Minibinder designs against a periplasmic protein from Enterobacterales

A phenylalanine sits on a strand of this Enterobacterales periplasmic protein, in a site that mixes nonpolar side chains with threonines and charged residues. The binder is a 70-residue miniprotein.

Target: MKKRTFVLAILLPMLMSAVQAAPSPGSPPQVIKARFNQFQVGDKTICLDEFTYPNNQKMKSFESGYVIAKQKDVLTYEIVSMYLLGNDVTATVKAVVESRLKQKGMSTVFKQAYIDVNGMDKPEQAAAKSNLIQEFQKMVSTKQDDLPYSAIVVNDQGYVITTVEKNGTNVSECFVTPVKKAEKG

Starting binder: MEEKEIYRTEEIRVFARDKEIGGRPYHEVRFELDDGEEDTAYFPARWSLEEIVNLIRLDVDNFIELVRSS

Here is the predicted structure of the unmutated complex.
Amino acid sequence: MKKRTFVLAILLPMLMSAVQAAPSPGSPPQVIKARFNQFQVGDKTICLDEFTYPNNQKMKSFESGYVIAKQKDVLTYEIVSMYLLGNDVTATVKAVVESRLKQKGMSTVFKQAYIDVNGMDKPEQAAAKSNLIQEFQKMVSTKQDDLPYSAIVVNDQGYVITTVEKNGTNVSECFVTPVKKAEKG
Amino acid sequence: MEEKEIYRTEEIRVFARDKEIGGRPYHEVRFELDDGEEDTAYFPARWSLEEIVNLIRLDVDNFIELVRSS
């Protein structure tokens, strides 16, 4: 889940407001591009996301990512993203994602996605569960273009993406971790 | 500063303590599996321990996969 850091944070902000930038300047684009190009196959990330709606309701998610392919200015990675939706309900998105550097920002697209919802197994919840799955399906079916570099701050441990939209604000805090045994588990 | 056991089942034991990384506060969450394997994940302190436990309780297999993929 929240390997959506690159993906869901990018998708949500860009889908809802293509022109919004972070409240403060991001890192210089050259620094962001250098960090992007430092990723190698096998590198891993953990990201924690918090989306705040205008009514101050929040949606939190936790995501891990694993880089499976690298080409010039293109990363392909696998994600597992878990969302805490309240009332003992979680959603999990497992996906393959492609991110691409462009001149003014990054684009992201889901190549494959699987959505699972836990905690809504009662018959009276069936319609609500179906609607929730549809919302996540819509999210993963939408290509995000041009997350501006101004939304991205690189730091010693990873990076932070902050996007401000008319429908809310997302903060994604991401940590790049050393390669772990990928075969465990 | 001391670890606290925050969750336990037959499959997993989960411990947490406060940790600062790069000037920012985190929950250092360590877990032990029934086969003796251990792993650690870091959650920003603004996430409550209740939320972390809910993530684990509601979908332990996906939580383990998520941590091990990171």
């Amino acid at each position: 889940m929240k390997k959506r850091t690159f993906v869901l944070a990018i998708l949500l902000p860009m889908l809802m407001s293509a022109v919004q930038a972070a409240p403060s300047p991001g890192s210089p684009p050259q620094v962001i591009k250098a960090r992007f190009n430092q990723f190698q196959v096998g590198d891993k990330t953990i990201c924690l996301d918090e989306f705040t709606y205008p009514n101050n309701q929040k949606m939190k998610s936790f995501e891990s990512g694993y880089v499976i392919a690298k080409q010039k200015d293109v990363l392909t990675y696998e994600i597992v993203s878990m969302y805490l939706l309240g009332n003992d309900v979680t959603a999990t998105v497992k996906a393959v994602v492609e991110s691409r550097l462009k001149q003014k920002g990054m684009s992201t697209v889901f190549k494959q996605a699987y959505i699972d919802v836990n905690g809504m197994d009662k018959p009276e919840q069936a319609a609500a569960k179906s609607n929730l799955i549809q919302e996540f399906q819509k999210m993963v079916s939408t290509k995000q273009d041009d997350l501006p570099y101004s939304a991205i701050v690189v730091n010693d441990q990873g990076y932070v993406i902050t996007t401000v939209e008319k429908n809310g604000t997302n903060v994604s805090e991401c940590f790049v971790t050393p390669v772990k045994k990928a075969e465990k588990g | 500063m001391e670890e606290k056991e925050i969750y336990r089942t037959e499959e997993i034991r989960v411990f947490a303590r406060d940790k600062e990384i790069g000037g920012r506060p985190y929950h250092e969450v360590r877990f032990e599996l029934d086969d003796g394997e251990e792993d650690t994940a870091y959650f920003p302190a603004r996430w409550s321990l209740e939320e972390i436990v809910n993530l684990i309780r509601l979908d332990v297999d996906n939580f383990i996969e998520l941590v091990r993929s990171s």

At the start, binder F43, W47, L55 and L66 all lean on that phenylalanine, target F62. Structures and outcomes alike are computed, not measured: each effect comes from comparing predicted interfaces. Each candidate is made from the best design so far, the incumbent, and judged against it. All changes are to the binder.

1. D39Q + L58E + L66Q ranks far lower than the starting design. In the binder helix, L58 lies against target D88 and T90, and L66 covers target F62, V80 and M82; strand residue D39 has no consistent partner. The candidate cannot be placed reliably. Polar replacements for both leucines, including an acid beside target D88, are a plausible cause.

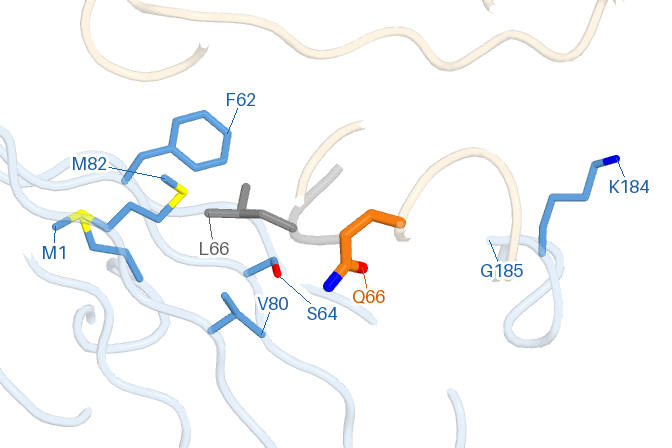
L66Q overlaid on the earlier pose, with the old side chain gray, the new one orange and target residues, including F62, S64, V80 and M82, blue. Here and below, any dashes link polar atoms that lie close in one sampled model; a bond that most other predictions lack is treated as absent in the text.

2. With R46K + L55A + L58R, predicted binding is weaker. Binder loop residue R46 pairs with target E173, while L55 in the helix rests on target F62, M82 and L84. Lysine keeps the charge, but alanine offers much less nonpolar surface, and arginine replaces the leucine over target T90. The new pose is too uncertain to show which matters.

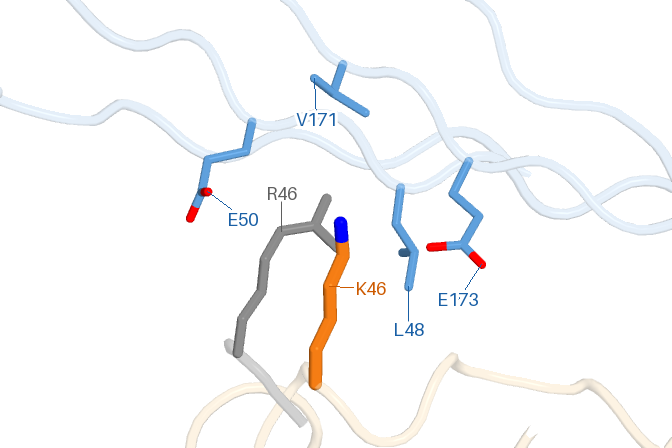
R46K with target L48, E50, V171 and E173.

3. Y26K + L58E + L66I falls far below the incumbent. The changes remove the binder strand's aromatic ring from target F175, again put an acid by target D88, and alter the branching of the side chain over target V80 and M82. No dependable pose emerges, so charge repulsion and lost packing remain guesses.

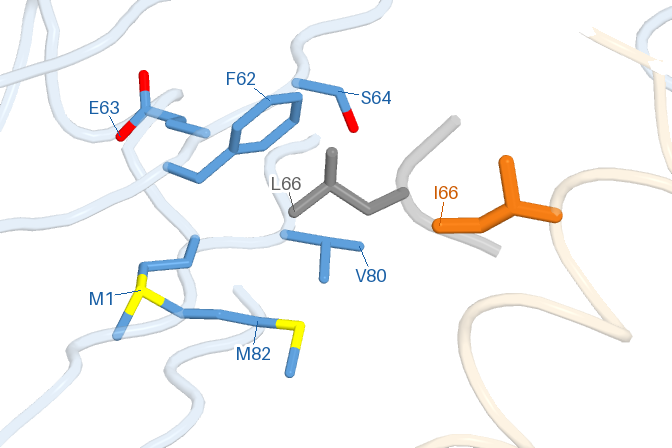
L66I overlaid on the earlier pose, with target F62, E63, S64, V80 and M82.

4. For E51Q + L55F + S70K, predicted binding is much weaker. Binder E51 forms a salt bridge from the helix to target K60, and the terminal S70 meets target I46. Glutamine gives up that charge pairing, and phenylalanine may crowd the space beside target F62 and M82, though the candidate's placement is unresolved.

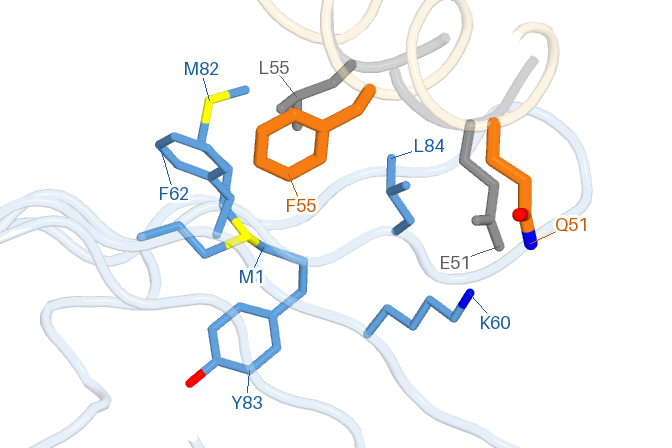
L55F + E51Q overlaid on the earlier pose, with target K60, F62, M82 and L84.

5. L58A ranks far higher and becomes the incumbent. Alanine still touches target T90 but no longer reaches D88, and the binder settles differently. Its strand residues D39, A41 and Y42 now engage target K44, I46 and F175, respectively. Binder R57 loses its salt bridge to target D88, while binder D59 leaves both a hydrogen bond with target N118 and the like-charged target D116. The benefit probably comes from this repositioning more than from alanine's own contact.

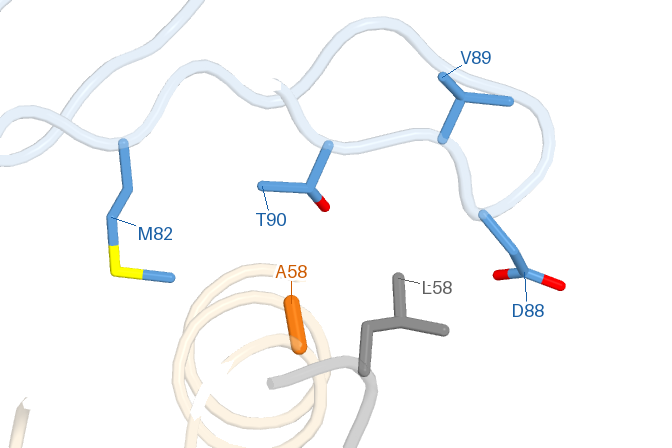
L58A with target M82, D88, V89 and T90.

6. I21A + D39N + D59S makes predicted binding much weaker. Shortening binder strand residue I21 removes its contact with target Q157 and F175. Neutral N39 loses the salt bridge to target K44, and S59 leaves target M82 and only grazes N118. The binder moves, and these scattered losses may add up.

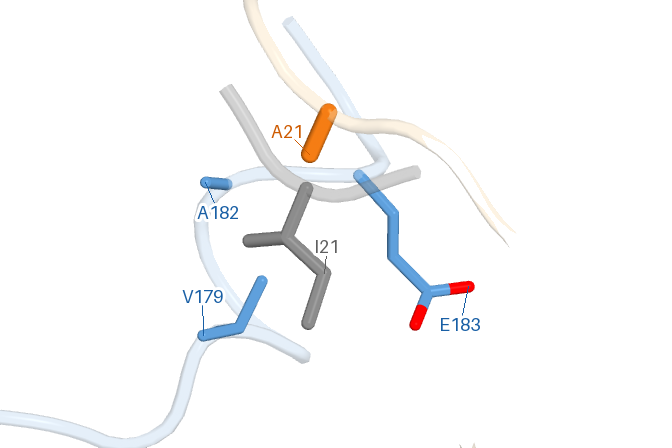
I21A, with the old binder overlaid on the new pose, and target V179, A182 and E183.

7. R24I + N62L + L66W ranks far lower. In the incumbent, binder R24 pairs with target E173, binder N62 lies on target V80 and M82, and binder L66 meets target I46. Isoleucine cannot keep the salt bridge, and tryptophan may be too bulky here. With no trustworthy pose, neither explanation can be checked.

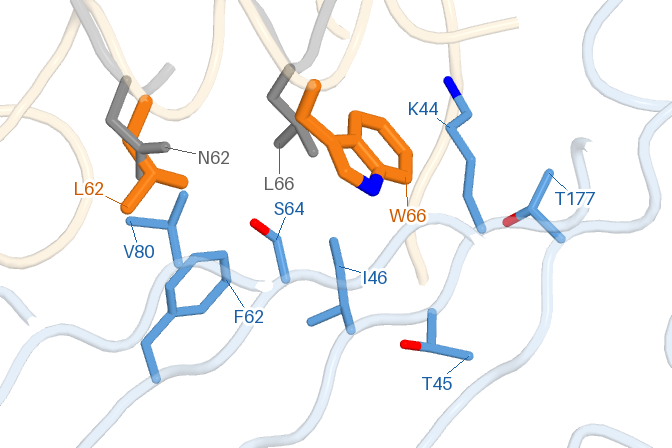
L66W + N62L with target K44, I46, F62, S64 and V80.

8. After R46L, predicted binding is much weaker. This binder loop position keeps its backbone hydrogen bond to target K60 but loses the salt bridge that arginine makes, in this incumbent, with target E50. The binder also moves, taking D59 off target M82 and N62 off target V80. A nonpolar side chain appears to be a poor neighbour for the target's carboxylate.

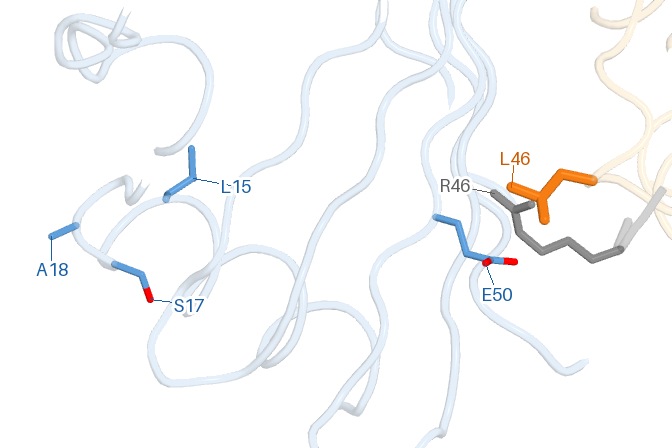
R46L with target L15, S17, A18 and E50.

9. A58L + D59E + E65Y ranks higher and is carried forward. Longer than aspartate by a methylene, binder E59 stays on target M82 and hydrogen-bonds to target T90, T92 and N118. The restored L58 meets target D88 again, as does binder R57, while Y65, at a previously unengaged helix position, only brushes target E78. Glutamate's reach is the likeliest source of the gain, but no candidate isolates it. The incumbent now differs from the start by D59E + E65Y.

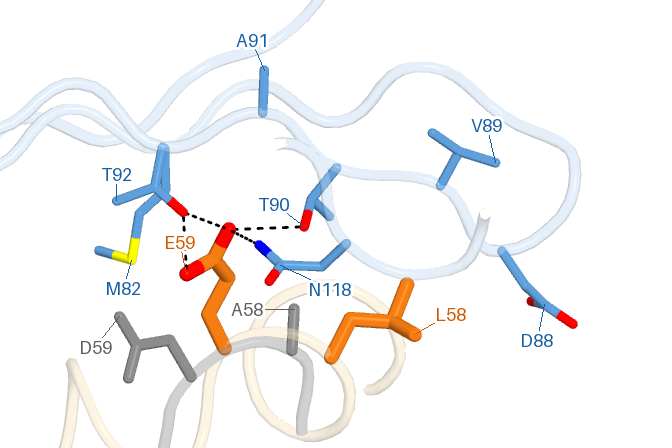
D59E + A58L with target M82, D88, T90, T92 and N118.

10. With I21W + Y42M + L58I, the design ranks lower. Binder W21 keeps target Q157 but loses F175. M42 still touches target F175, and I58 still touches target D88 and T90, while binder L55 slips off target M82. Small losses of nonpolar fit may be responsible, but the contacts single out no change.

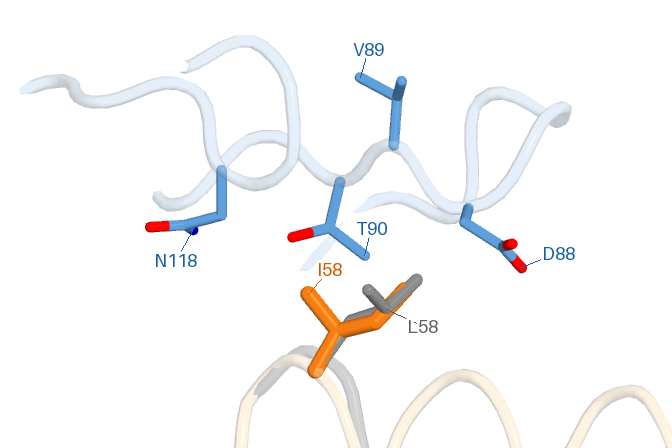
L58I with target D88, V89, T90 and N118.

11. I21S + D39Y + A41L gives much weaker predicted binding. Each of these binder strand positions loses something: S21 no longer reaches target F175, Y39 cannot form the salt bridge to target K44, and L41 keeps target I46 but leaves F62. Binder R24 gains polar links to target N155 and E173, apparently too little to compensate.

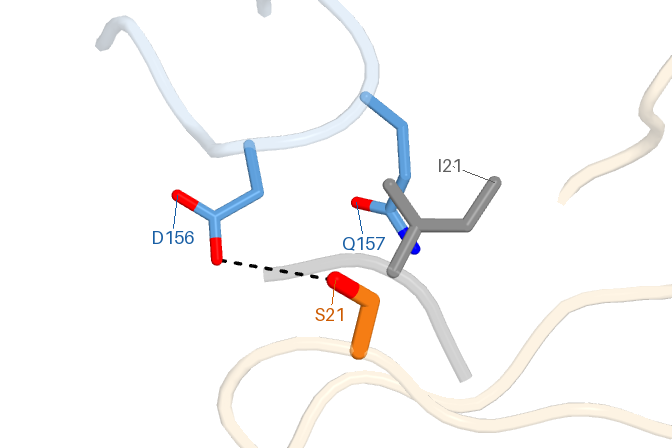
I21S, with the old binder overlaid on the new pose, and target D156 and Q157.

12. R46K + E51Y + L66Q lands far below the incumbent. Beforehand, binder R46 pairs with target E50 and E173, E51 pairs with target K60, and L66 rests on target S64 and V80. The candidate's position is unreliable. Removing the acid opposite a lysine and putting an amide over a valine could both cost something.

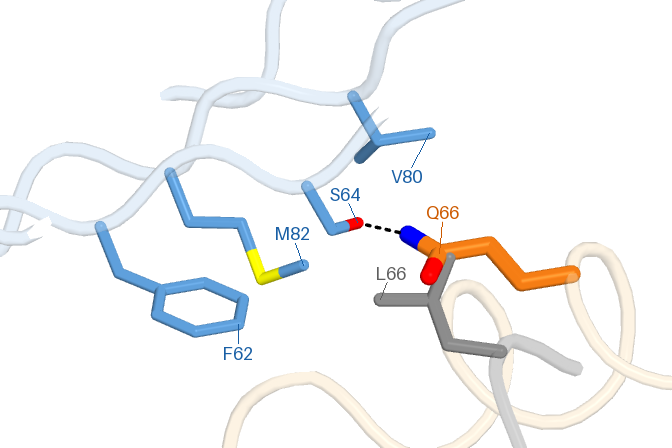
L66Q with target F62, S64, V80 and M82.

13. For R46S + Y65F + S69R, predicted binding is stronger, and all three changes enter the incumbent. Near the end of the binder helix, S69 only skims target Y66; arginine lies against that ring, hydrogen-bonds to target S64 and forms a salt bridge with target E78. Binder S46 trades arginine's salt bridges for a hydrogen bond to target E50, keeping the backbone link to target K60, and binder R24 picks up target E173. F65 makes only glancing contact with target V80. R69 plausibly supplies the gain while serine preserves a polar partner for target E50, though their effects are not separated.

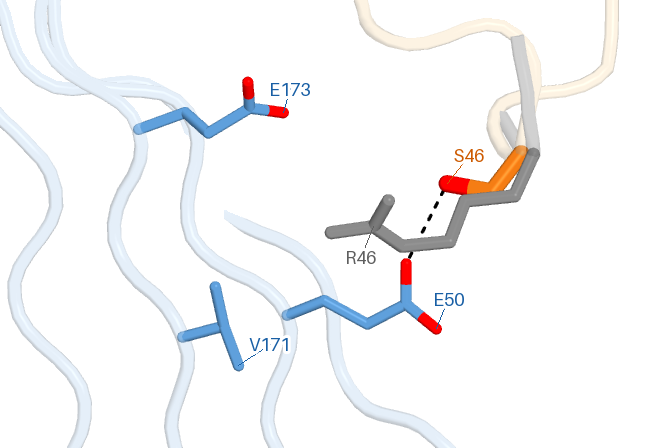
R46S with target E50, V171 and E173.

14. L55A + E59D + F63V ranks far lower. Binder L55 and F63 both cover target F62 and M82, and E59 sits between them on the same helix face. Every replacement is shorter, so this face probably no longer fits against the target's strands. No credible pose is available to confirm that.

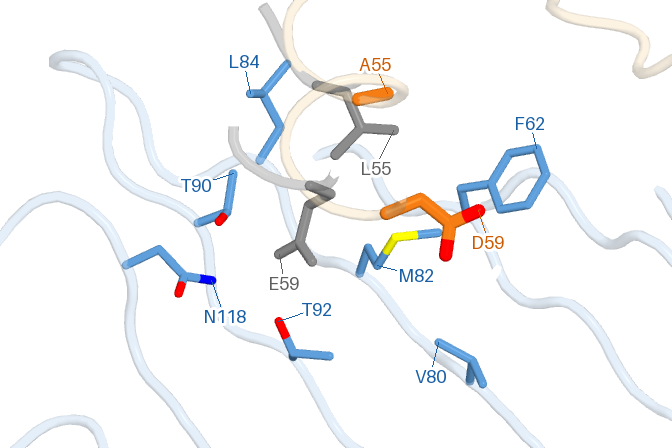
E59D + L55A overlaid on the earlier pose, with target F62, M82, T90, T92 and N118.

15. I21R + E59D + F65V leaves predicted binding much weaker. Binder D59 retains target M82 and N118 but loses the hydrogen bonds to target T90 and T92, which supports the idea that length matters here. R21 holds target Q157 without F175, and V65 remains marginal. The binder also shifts, separating D39 from target K44 and A41 from target I46, so the drop cannot be assigned to aspartate alone.

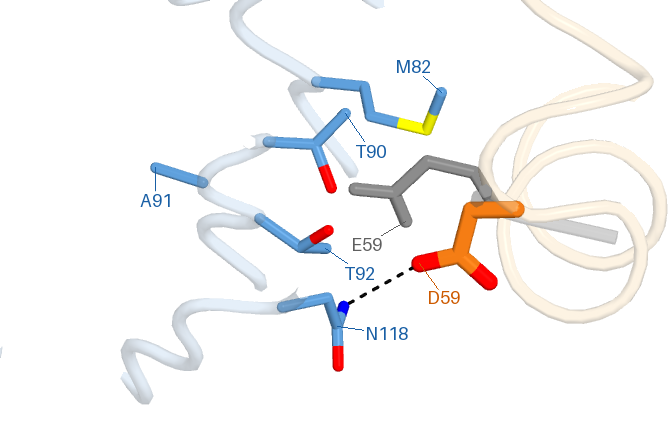
E59D with target M82, T90, A91, T92 and N118.

16. With W47T, the design ranks far lower. The binder loop's tryptophan spans target L48, K60 and S61, whereas threonine reaches only L48. Further away, binder R24 and Y26 lose their links to target E173, and binder A41 leaves target F62. The broad indole seems both to supply packing and to steady the neighbouring strands against the target.

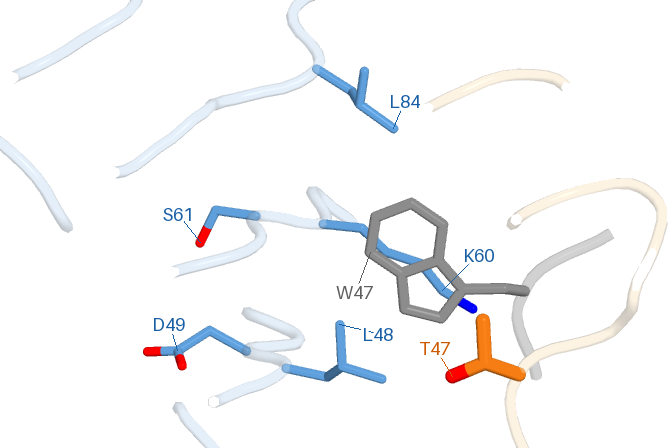
W47T with target L48, D49, K60, S61 and L84.

17. W47H + E51W + E59N yields weaker predicted binding. Binder H47 keeps target L48 and K60 and hydrogen-bonds to the backbone of target D49. W51 spreads over target L48, K60, S61 and L84, perhaps partly replacing the lost indole, but gives up the salt bridge to K60. N59 keeps its hydrogen bond to target T92 and loses those to T90 and N118, while binder S46 lets go of target E50. The added packing apparently does not repay these polar losses.

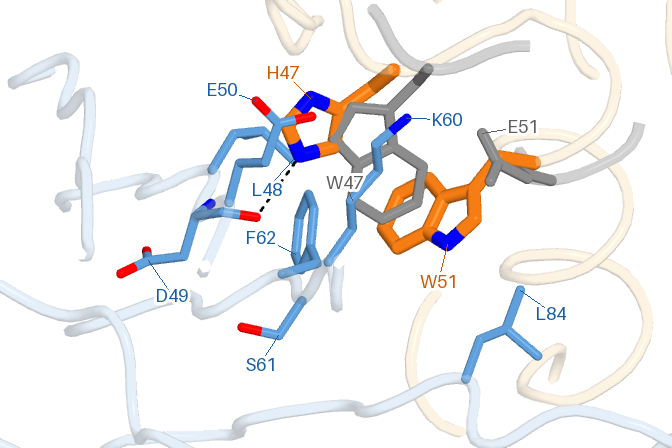
W47H + E51W with target L48, D49, K60, S61 and L84.

The best design overall is candidate 13, which carries R46S + D59E + E65F + S69R relative to the start. It ranks far higher than the starting binder, and its interface is predicted with confidence.

Final binder: MEEKEIYRTEEIRVFARDKEIGGRPYHEVRFELDDGEEDTAYFPASWSLEEIVNLIRLEVDNFIFLVRRS

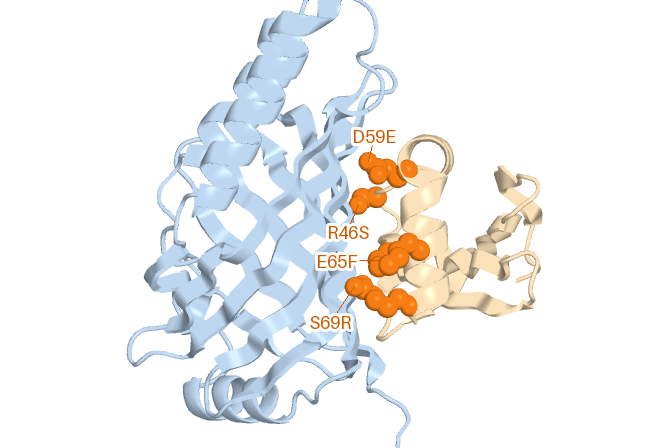
The whole final complex, with the target pale blue, the binder pale orange and side chains that differ from the start as orange spheres.

Against this target, the predictions favor a nonpolar centre surrounded by polar side chains of suitable reach. Binder A41, F43, L55 and F63 gather on target F62, with L55 and F63 also covering target M82, and L66 continues onto target V80. A large aromatic at binder position 47, over target L48, K60 and S61, has direct support from a single change. Binder I21, Y26 and Y42 form another patch around target F175.

Around that centre, the favored partners are glutamate at binder position 59 for target T90, T92 and N118, and arginine at 69 for target S64, Y66 and E78. Binder acids D39 and E51 face target K44 and K60, while binder R24 and R57 face target E173 and D88. Binder position 46 suits a side chain that can bond to target E50, as serine and arginine do. Position 58 depends on context: alanine ranks far above leucine in the starting binder, yet the best design has leucine alongside E59.

The predictions argue against leucine at binder position 46 and threonine at 47. Less certainly, because these changes come only in groups, they also disfavor shortening 55, 59 or 63, placing a charge at 58 or glutamine at 66, replacing I21, and removing the acids at 39 and 51.